Scientist: The target is an ATP-binding protein from Winkia, or possibly one domain of it: MKIKIGLRENSRELIVKTDLDAQALAQEISAAAKEARALVFEAEKQDTVILPATGIAYVQVVTEEPRKVGFGL

The starting binder is a nanobody, with residues numbered sequentially along the chain: EVQLQASGGGLVQAGGSLRLSCAASGSDFRILGMAWYRQSPGKERELVAKSTSGGIEYADSVKGRFTISNDAAKNTVDLQMNSLKPEDTAVYYCNAHVSVPTGGETRLKSVWGQGTQVTVSS

Computed backbone of the complex, before any changes:
């Protein structure tokens, strides 16, 4: 799945591909933030993303790939 | 440091059954989900079955014949394969998504086991 990570005091979102279950991801973010840990997203076909868990404002799970419609959509 | 060990493969006649097992080992990790993939000669690796807190998913080609189960206490995931067909012949790989807390970091990553060969003779 693809997720959009909103950062505190930053209007730009990070986009991360992950196969993590959304419920598990929420639990890991909460636990890391409580202990002020950095989260490290590692994937073979994607740059590693490292961010302080306390810097995350929200995570949006993208439920669908962008539409592949040829008429301006 | 997390390692997966798959076992249970082998040669079986069509219509037969096999049970694959995968055990995760290592220090200080949590399993967030486990899955079985397979790869036939000349084809790309495909998902067979996946078990997460969000539920269980099967490939259409194995529904009703294969059953995934996990034992959180043993950090294992099994795949019971019934009514096997020659087209099920492949190398089967287990996969786990893990959380590894180390120092000031929590690493979220995917780990793959060594493949185990399953061959179904007609």
């Amino acid at each position: 799945m693809k997720i959009k990570i909103g950062l505190r005091e930053n209007s730009r979102e990070l986009i991360v591909k992950t196969d993590l279950d959304a419920q598990a991801l929420a639990q890991e973010i909460s636990a890391a933030a409580k202990e002020a840990r950095a989260l490290v997203f590692e994937a073979e076909k994607q740059d590693t993303v490292i961010l302080p868990a306390t810097g995350i404002a929200y995570v949006q799970v993208v439920t669908e790939e962008p539409r592949k419609v040829g008429f301006g959509l | 440091e997390v390692q997966l060990q798959a076992s249970g493969g082998g040669l079986v006649q069509a219509g037969g059954s096999l049970r694959l097992s995968c055990a995760a080992s290592g220090s200080d990790f949590r399993i967030l989900g486990m899955a079985w993939y397979r790869q036939s000669p000349g084809k790309e690796r495909e998902l067979v079955a996946k078990s997460t807190s969000g539920g269980i998913e099967y490939a259409d080609s194995v529904k009703g014949r294969f059953t995934i189960s996990n034992d959180a206490a043993k950090n294992t995931v099994d795949l019971q394969m019934n009514s096997l067909k020659p087209e099920d012949t492949a190398v089967y790989y287990c996969n786990a998504h893990v959380s590894v807390p180390t120092g000031g970091e929590t690493r979220l990553k995917s780990v793959w086991g060594q493949g185990t060969q399953v061959t179904v003779s007609s």

Where do they meet?

Colleague: The structures are models, and every verdict on binding is a prediction from the modeled interface, not a measurement. The binder's CDR3 runs alongside the target's Ala38 to Glu42 strand, pairing backbone to backbone through Gly104, Thr106 and Leu108, while its Arg107 makes a salt bridge to Glu42. CDR2 meets the target's loop at Asp21. From CDR1, Leu32 rests against the target's Leu20 and helical Glu28, and Arg30 pairs with that glutamate.

Scientist: What does Ser53Leu do in the binder's CDR2?

Colleague: Predicted binding is about the same. Serine hydrogen-bonds to the target's Asp21, whereas leucine lies against Gln23 and Ala24 in the helix. The binder's Leu108 also loses touch with the target's Leu20. New packing may offset these losses, and the starting design remains the incumbent.

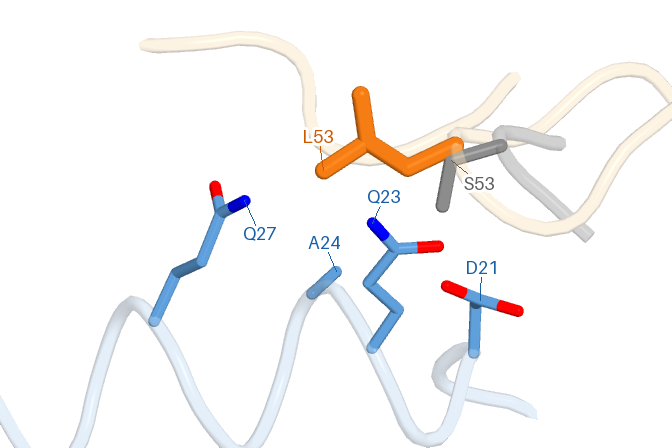
Ser53Leu, with the old side chain in gray, the new one in orange, and the target's Asp21, Gln23, Ala24 and Gln27 in blue. In every panel, a dashed line is a polar contact in that particular model; some don't hold up in repeat predictions, and the text doesn't count them.

Scientist: And Glu57Lys+Glu105Leu+Lys109Leu?

Colleague: The calculation has no real preference, so the incumbent stays. Position 57 makes no lasting contact either way. In CDR3, Leu105 keeps glutamate's backbone bond to the target's Arg37 and its packing against Val40, while Leu109 only grazes the Glu42 that lysine leaned on. Elsewhere, the binder's Lys50 gains a bond to the target's Asp19 backbone, and Ser99 loses its packing against the target's Glu28.

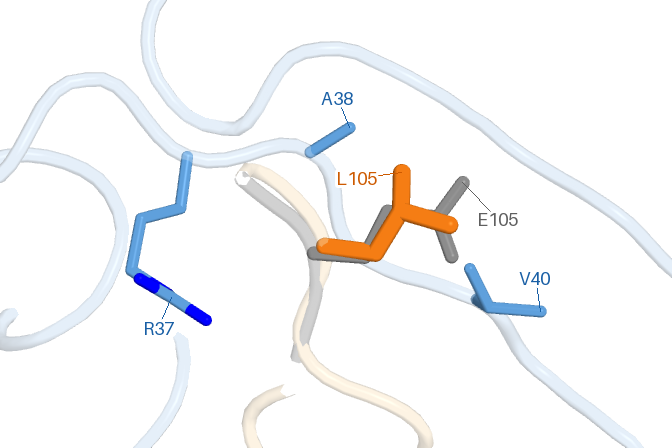
Glu105Leu beside the target's Arg37, Ala38 and Val40.

Scientist: What about Ser53Thr?

Colleague: It is neither favored nor disfavored, and is not kept. Threonine retains the hydroxyl and the hydrogen bond to the target's Asp21, and its extra methyl finds no new partner.

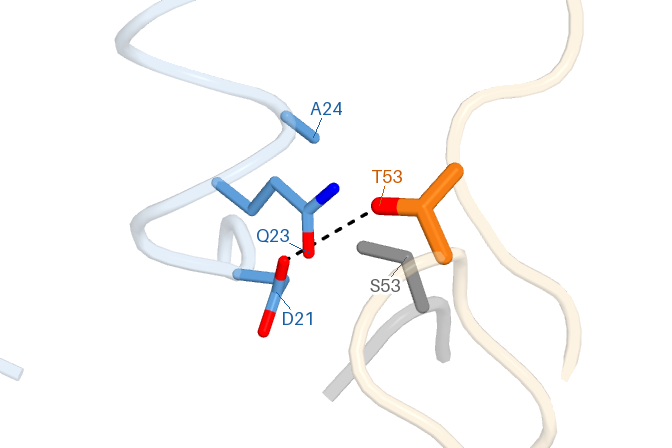
Ser53Thr with the target's Asp21, Gln23 and Ala24.

Scientist: How does Gly54Ser+Val100Ile+Glu105Leu fare?

Colleague: This candidate is predicted to bind more tightly and becomes the incumbent. Gly54 reaches the target's Asp21 through its backbone, while Ser54 bonds through its hydroxyl, a good partner for a carboxylate. Position 100 stays out of steady contact, and Leu105 preserves the contacts with the target's Arg37 and Val40. The gain comes despite lost packing of the binder's Ser99 against Glu28 and Leu108 against Leu20. The serine is a plausible cause, but the substitutions arrive together, so none can take the credit.

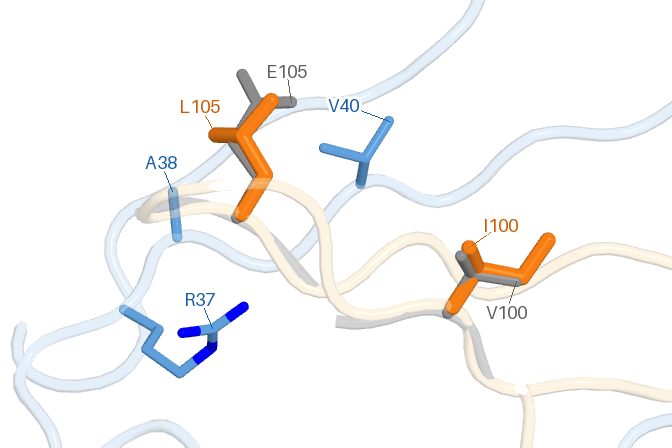
Glu105Leu and Val100Ile, with the target's Arg37, Ala38 and Val40.

Scientist: From that incumbent, what happens with Leu105Thr?

Colleague: Predicted binding holds steady, and leucine stays. Threonine makes the same backbone bond to the target's Arg37 and also lies against Val40. Glutamate, leucine and threonine all manage this, which suggests that these contacts ask little of the side chain.

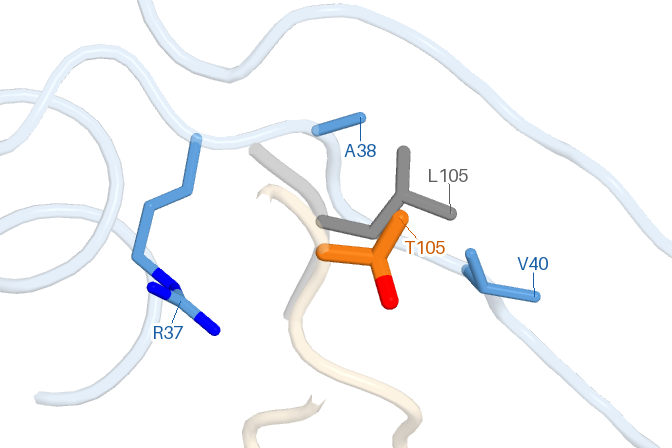
Leu105Thr next to the target's Arg37, Ala38 and Val40.

Scientist: And Gly103Ser, in the same loop?

Colleague: The calculation rates it level with the incumbent, which stands. Glycine's backbone bond to the target's Arg37 disappears, and serine has no persistent partner. The binder's Thr102 takes up a backbone bond to Arg37 instead, apparently compensating.

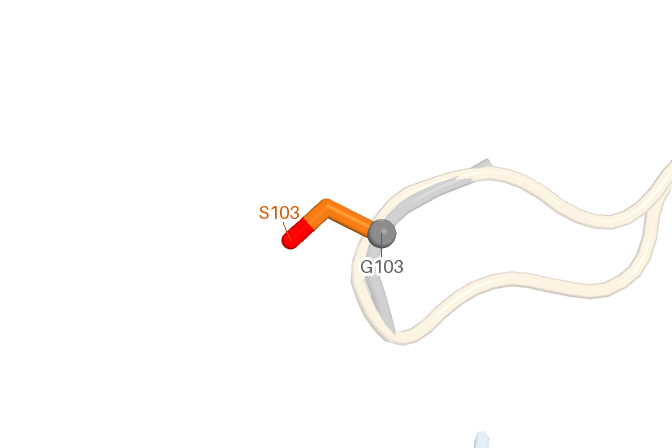
Gly103Ser, with no target residue near enough to be drawn.

Scientist: What does Thr52Ala do in CDR2?

Colleague: It is favored by the calculation and carried forward as the new incumbent. Alanine rests against the target's Asp21 just as threonine does, but its neighbors change. The binder's Ser54 adds a backbone bond to Asp21, while Ser53 gives up its bond there and settles against the target's Gln23. Removing a branched side chain may let the loop fit more closely around the aspartate.

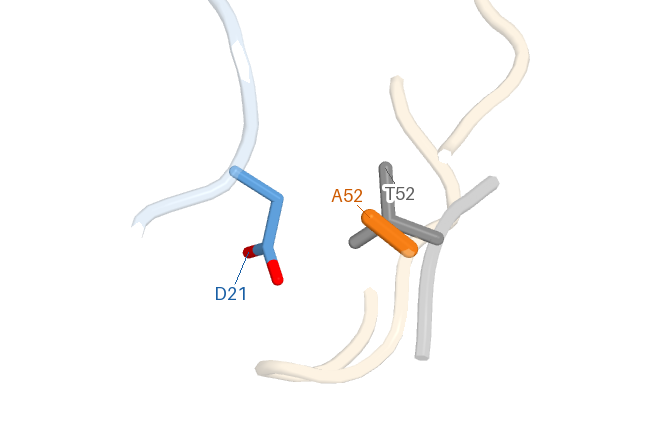
Thr52Ala beside the target's Asp21.

Scientist: How about Gly33Ser+Thr102Arg+Leu108Phe?

Colleague: That combination is predicted to bind more weakly and is dropped. Position 33 has no regular contact before or after, and position 102 only brushes the target's Arg37. Phe108 reaches the target's Leu20 and keeps Glu28 and Leu39, but loses leucine's contact with Phe41 and its backbone pairing with Val40 and Glu42.

In CDR2, Ala52 leaves the target's Asp21, Ser54 trades its backbone bond there for packing, and Lys50 loses the Asp19 backbone. Loosening both regions may outweigh new packing by the binder's Ser99 and Pro101, though no single substitution can be blamed.

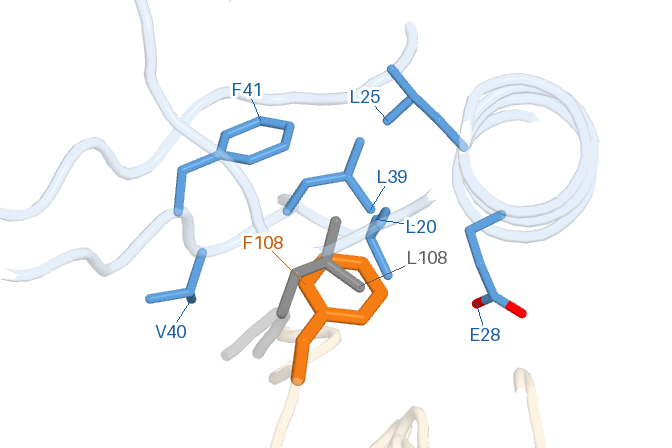
Leu108Phe among the target's Leu20, Leu25, Glu28, Leu39, Val40 and Phe41.

Scientist: What about Ser54Asp?

Colleague: The calculation disfavors it, so serine stays. Serine's side-chain and backbone bonds to the target's Asp21 give way to a carboxylate pressed against another carboxylate. The binder's Ser53 now bonds to Asp21 but leaves Gln23, while Ala52 loses Asp21 and His97 loses the target's Leu20. Charge repulsion and the lost bonds are the likely cost.

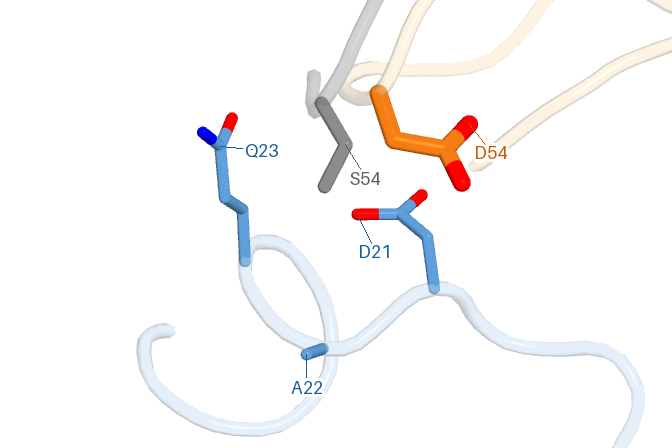
Ser54Asp with the target's Asp21, Ala22 and Gln23.

Scientist: And Glu57Thr, farther along CDR2?

Colleague: Predicted binding is essentially unchanged, as is the incumbent. Neither residue holds a contact with the target, so removing this charge seems to matter little.

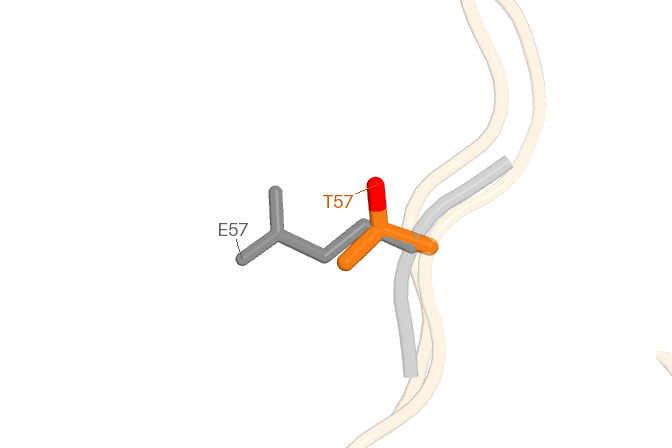
Glu57Thr, with no target residue within drawing range.

Scientist: What comes of Gly104Tyr in CDR3?

Colleague: It ties with the incumbent in the calculation and is not adopted. Tyrosine keeps glycine's backbone pairing with the target's Ala38, but its ring adds no contact. The binder's Lys109 gains packing against the target's Glu42, to no evident benefit. Position 104 appears to work through its main chain.

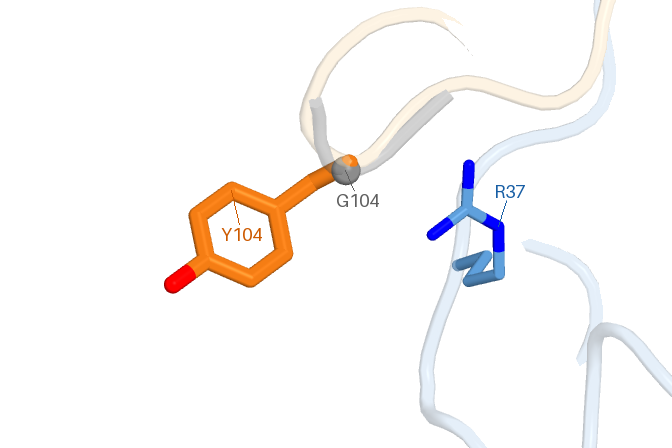
Gly104Tyr near the target's Arg37.

Scientist: How does His97Asn+Leu105Asp+Thr106Met compare?

Colleague: Weaker binding is predicted, and the incumbent is retained. Asn97 keeps histidine's packing against the target's Asp19 and Leu20 and adds hydrogen bonds to Asp19. Asp105 keeps leucine's contacts. Met106 preserves the strand pairing and spreads from the target's Leu39 to its Glu28, Ala32 and Arg37, but lacks threonine's hydroxyl bond to Arg37. The binder's Arg107 also loses packing against Glu42.

With so much gained, the contacts don't readily explain the result. The lost hydroxyl or an acid near the target's hydrophobic Val40 might contribute, but neither is tested alone.

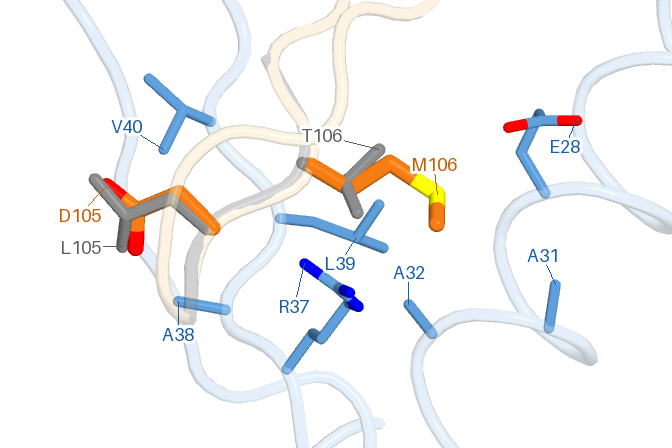
Thr106Met and Leu105Asp, with target residues including Glu28, Ala32, Arg37, Leu39 and Val40.

Scientist: What about Arg30Glu in CDR1?

Colleague: The calculation finds little difference, and arginine stays. A salt bridge to the target's Glu28 becomes a close pair of like charges, so the contacts don't account for the tie. Perhaps water screens this pair, or the flexible glutamate can turn aside.

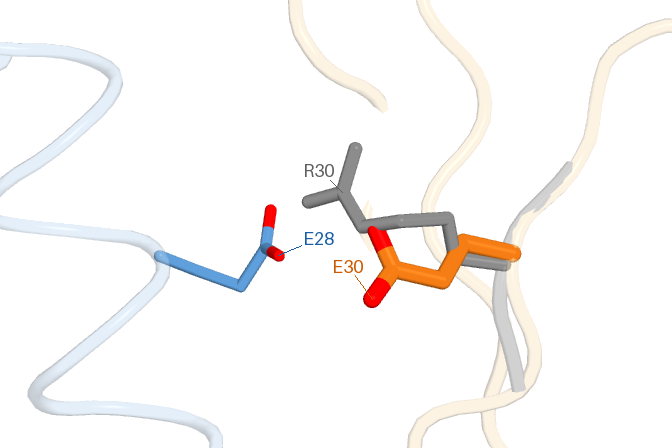
Arg30Glu beside the target's Glu28.

Scientist: And Asp28Ser+Ser53Leu+Leu108Phe?

Colleague: This candidate is predicted to bind about as well as the incumbent and does not replace it. The binder's position 28 has no stable contact in either form. Leu53 extends serine's packing from the target's Gln23 to Gln27. Phe108 again loses the backbone pairing with Val40 and Glu42, but here it keeps the target's Phe41 while adding Leu20. The binder's Leu32, Lys50 and Gly103 also lose contacts, and Ser99 gains packing.

Added packing may balance the losses. The tie also means that Phe108 alone cannot be assumed to explain the earlier predicted weakening.

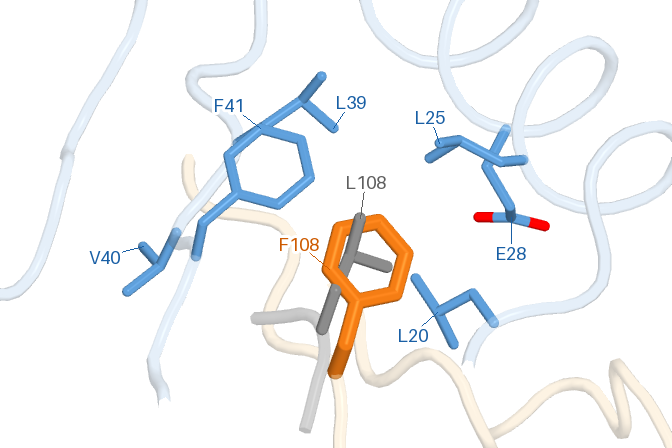
Leu108Phe with the target's Leu20, Leu25, Glu28, Leu39, Val40 and Phe41.

Scientist: What does Thr102Ala do?

Colleague: It makes no appreciable difference to predicted binding, so threonine remains. Both residues merely skim the target's Arg37, leaving little to lose by shortening this CDR3 side chain.

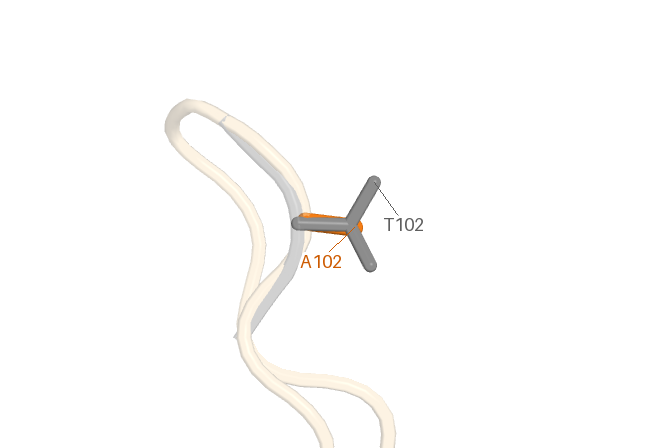
Thr102Ala, with no target residue close enough to show.

Scientist: And Ser53Gly?

Colleague: The calculation is indifferent, and the incumbent holds. Serine's packing against the target's Gln23 is exchanged for a backbone bond from glycine to Asp21. Position 53 seems able to use either the loop or the helix to similar effect.

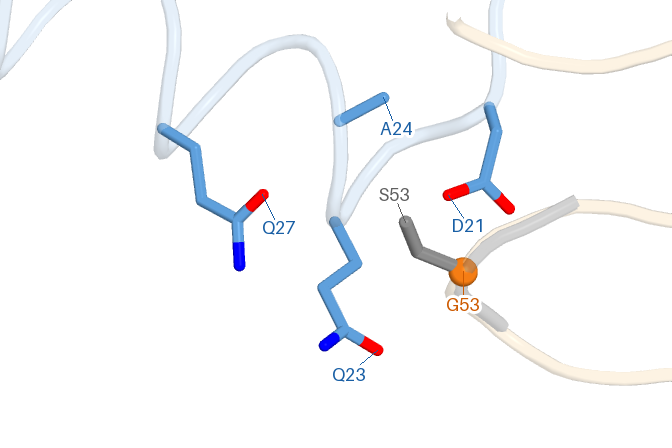
Ser53Gly with the target's Asp21, Gln23, Ala24 and Gln27.

Scientist: Which design is best overall?

Colleague: The one carrying Thr52Ala+Gly54Ser+Val100Ile+Glu105Leu. It is predicted to bind more tightly than the start, with moderate confidence in the modeled interface.

Its sequence is: EVQLQASGGGLVQAGGSLRLSCAASGSDFRILGMAWYRQSPGKERELVAKSASSGIEYADSVKGRFTISNDAAKNTVDLQMNSLKPEDTAVYYCNAHVSIPTGGLTRLKSVWGQGTQVTVSS

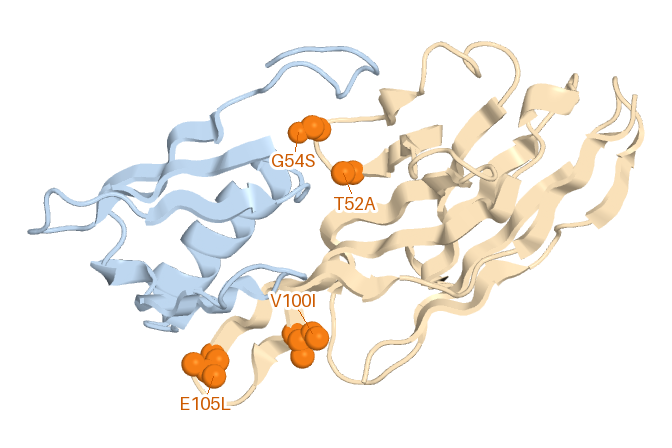
The whole final complex, with the target in pale blue, the binder in pale orange, and side chains that differ from the start as orange spheres.

Scientist: So what does this target want from a binder?

Colleague: Around the target's Asp21, the predictions favor a compact, uncharged CDR2, with alanine at 52 and serine donating hydrogen bonds at 54. Alanine is the only gain traced to a single substitution.

Along the target's Ala38 to Glu42 strand, the favored designs pair backbones through binder positions 104, 106 and 108. They keep Thr106 bonding to the target's Arg37, a positive Arg107 facing Glu42, and a hydrophobic Leu108 against Leu39 and Phe41. The binder's Leu32 and His97 cover the target's Leu20. These side chains are never varied alone, so their necessity is unproven.

Binder positions 53, 57 and 102 to 105 accept the single substitutions tried without predicted gain, and position 30 even tolerates charge reversal. The clearest thing to avoid is an acid at 54, next to the target's Asp21. Extra bulk at 106 or 108 also deserves caution, since it adds contacts but appears in no candidate that the calculation favors.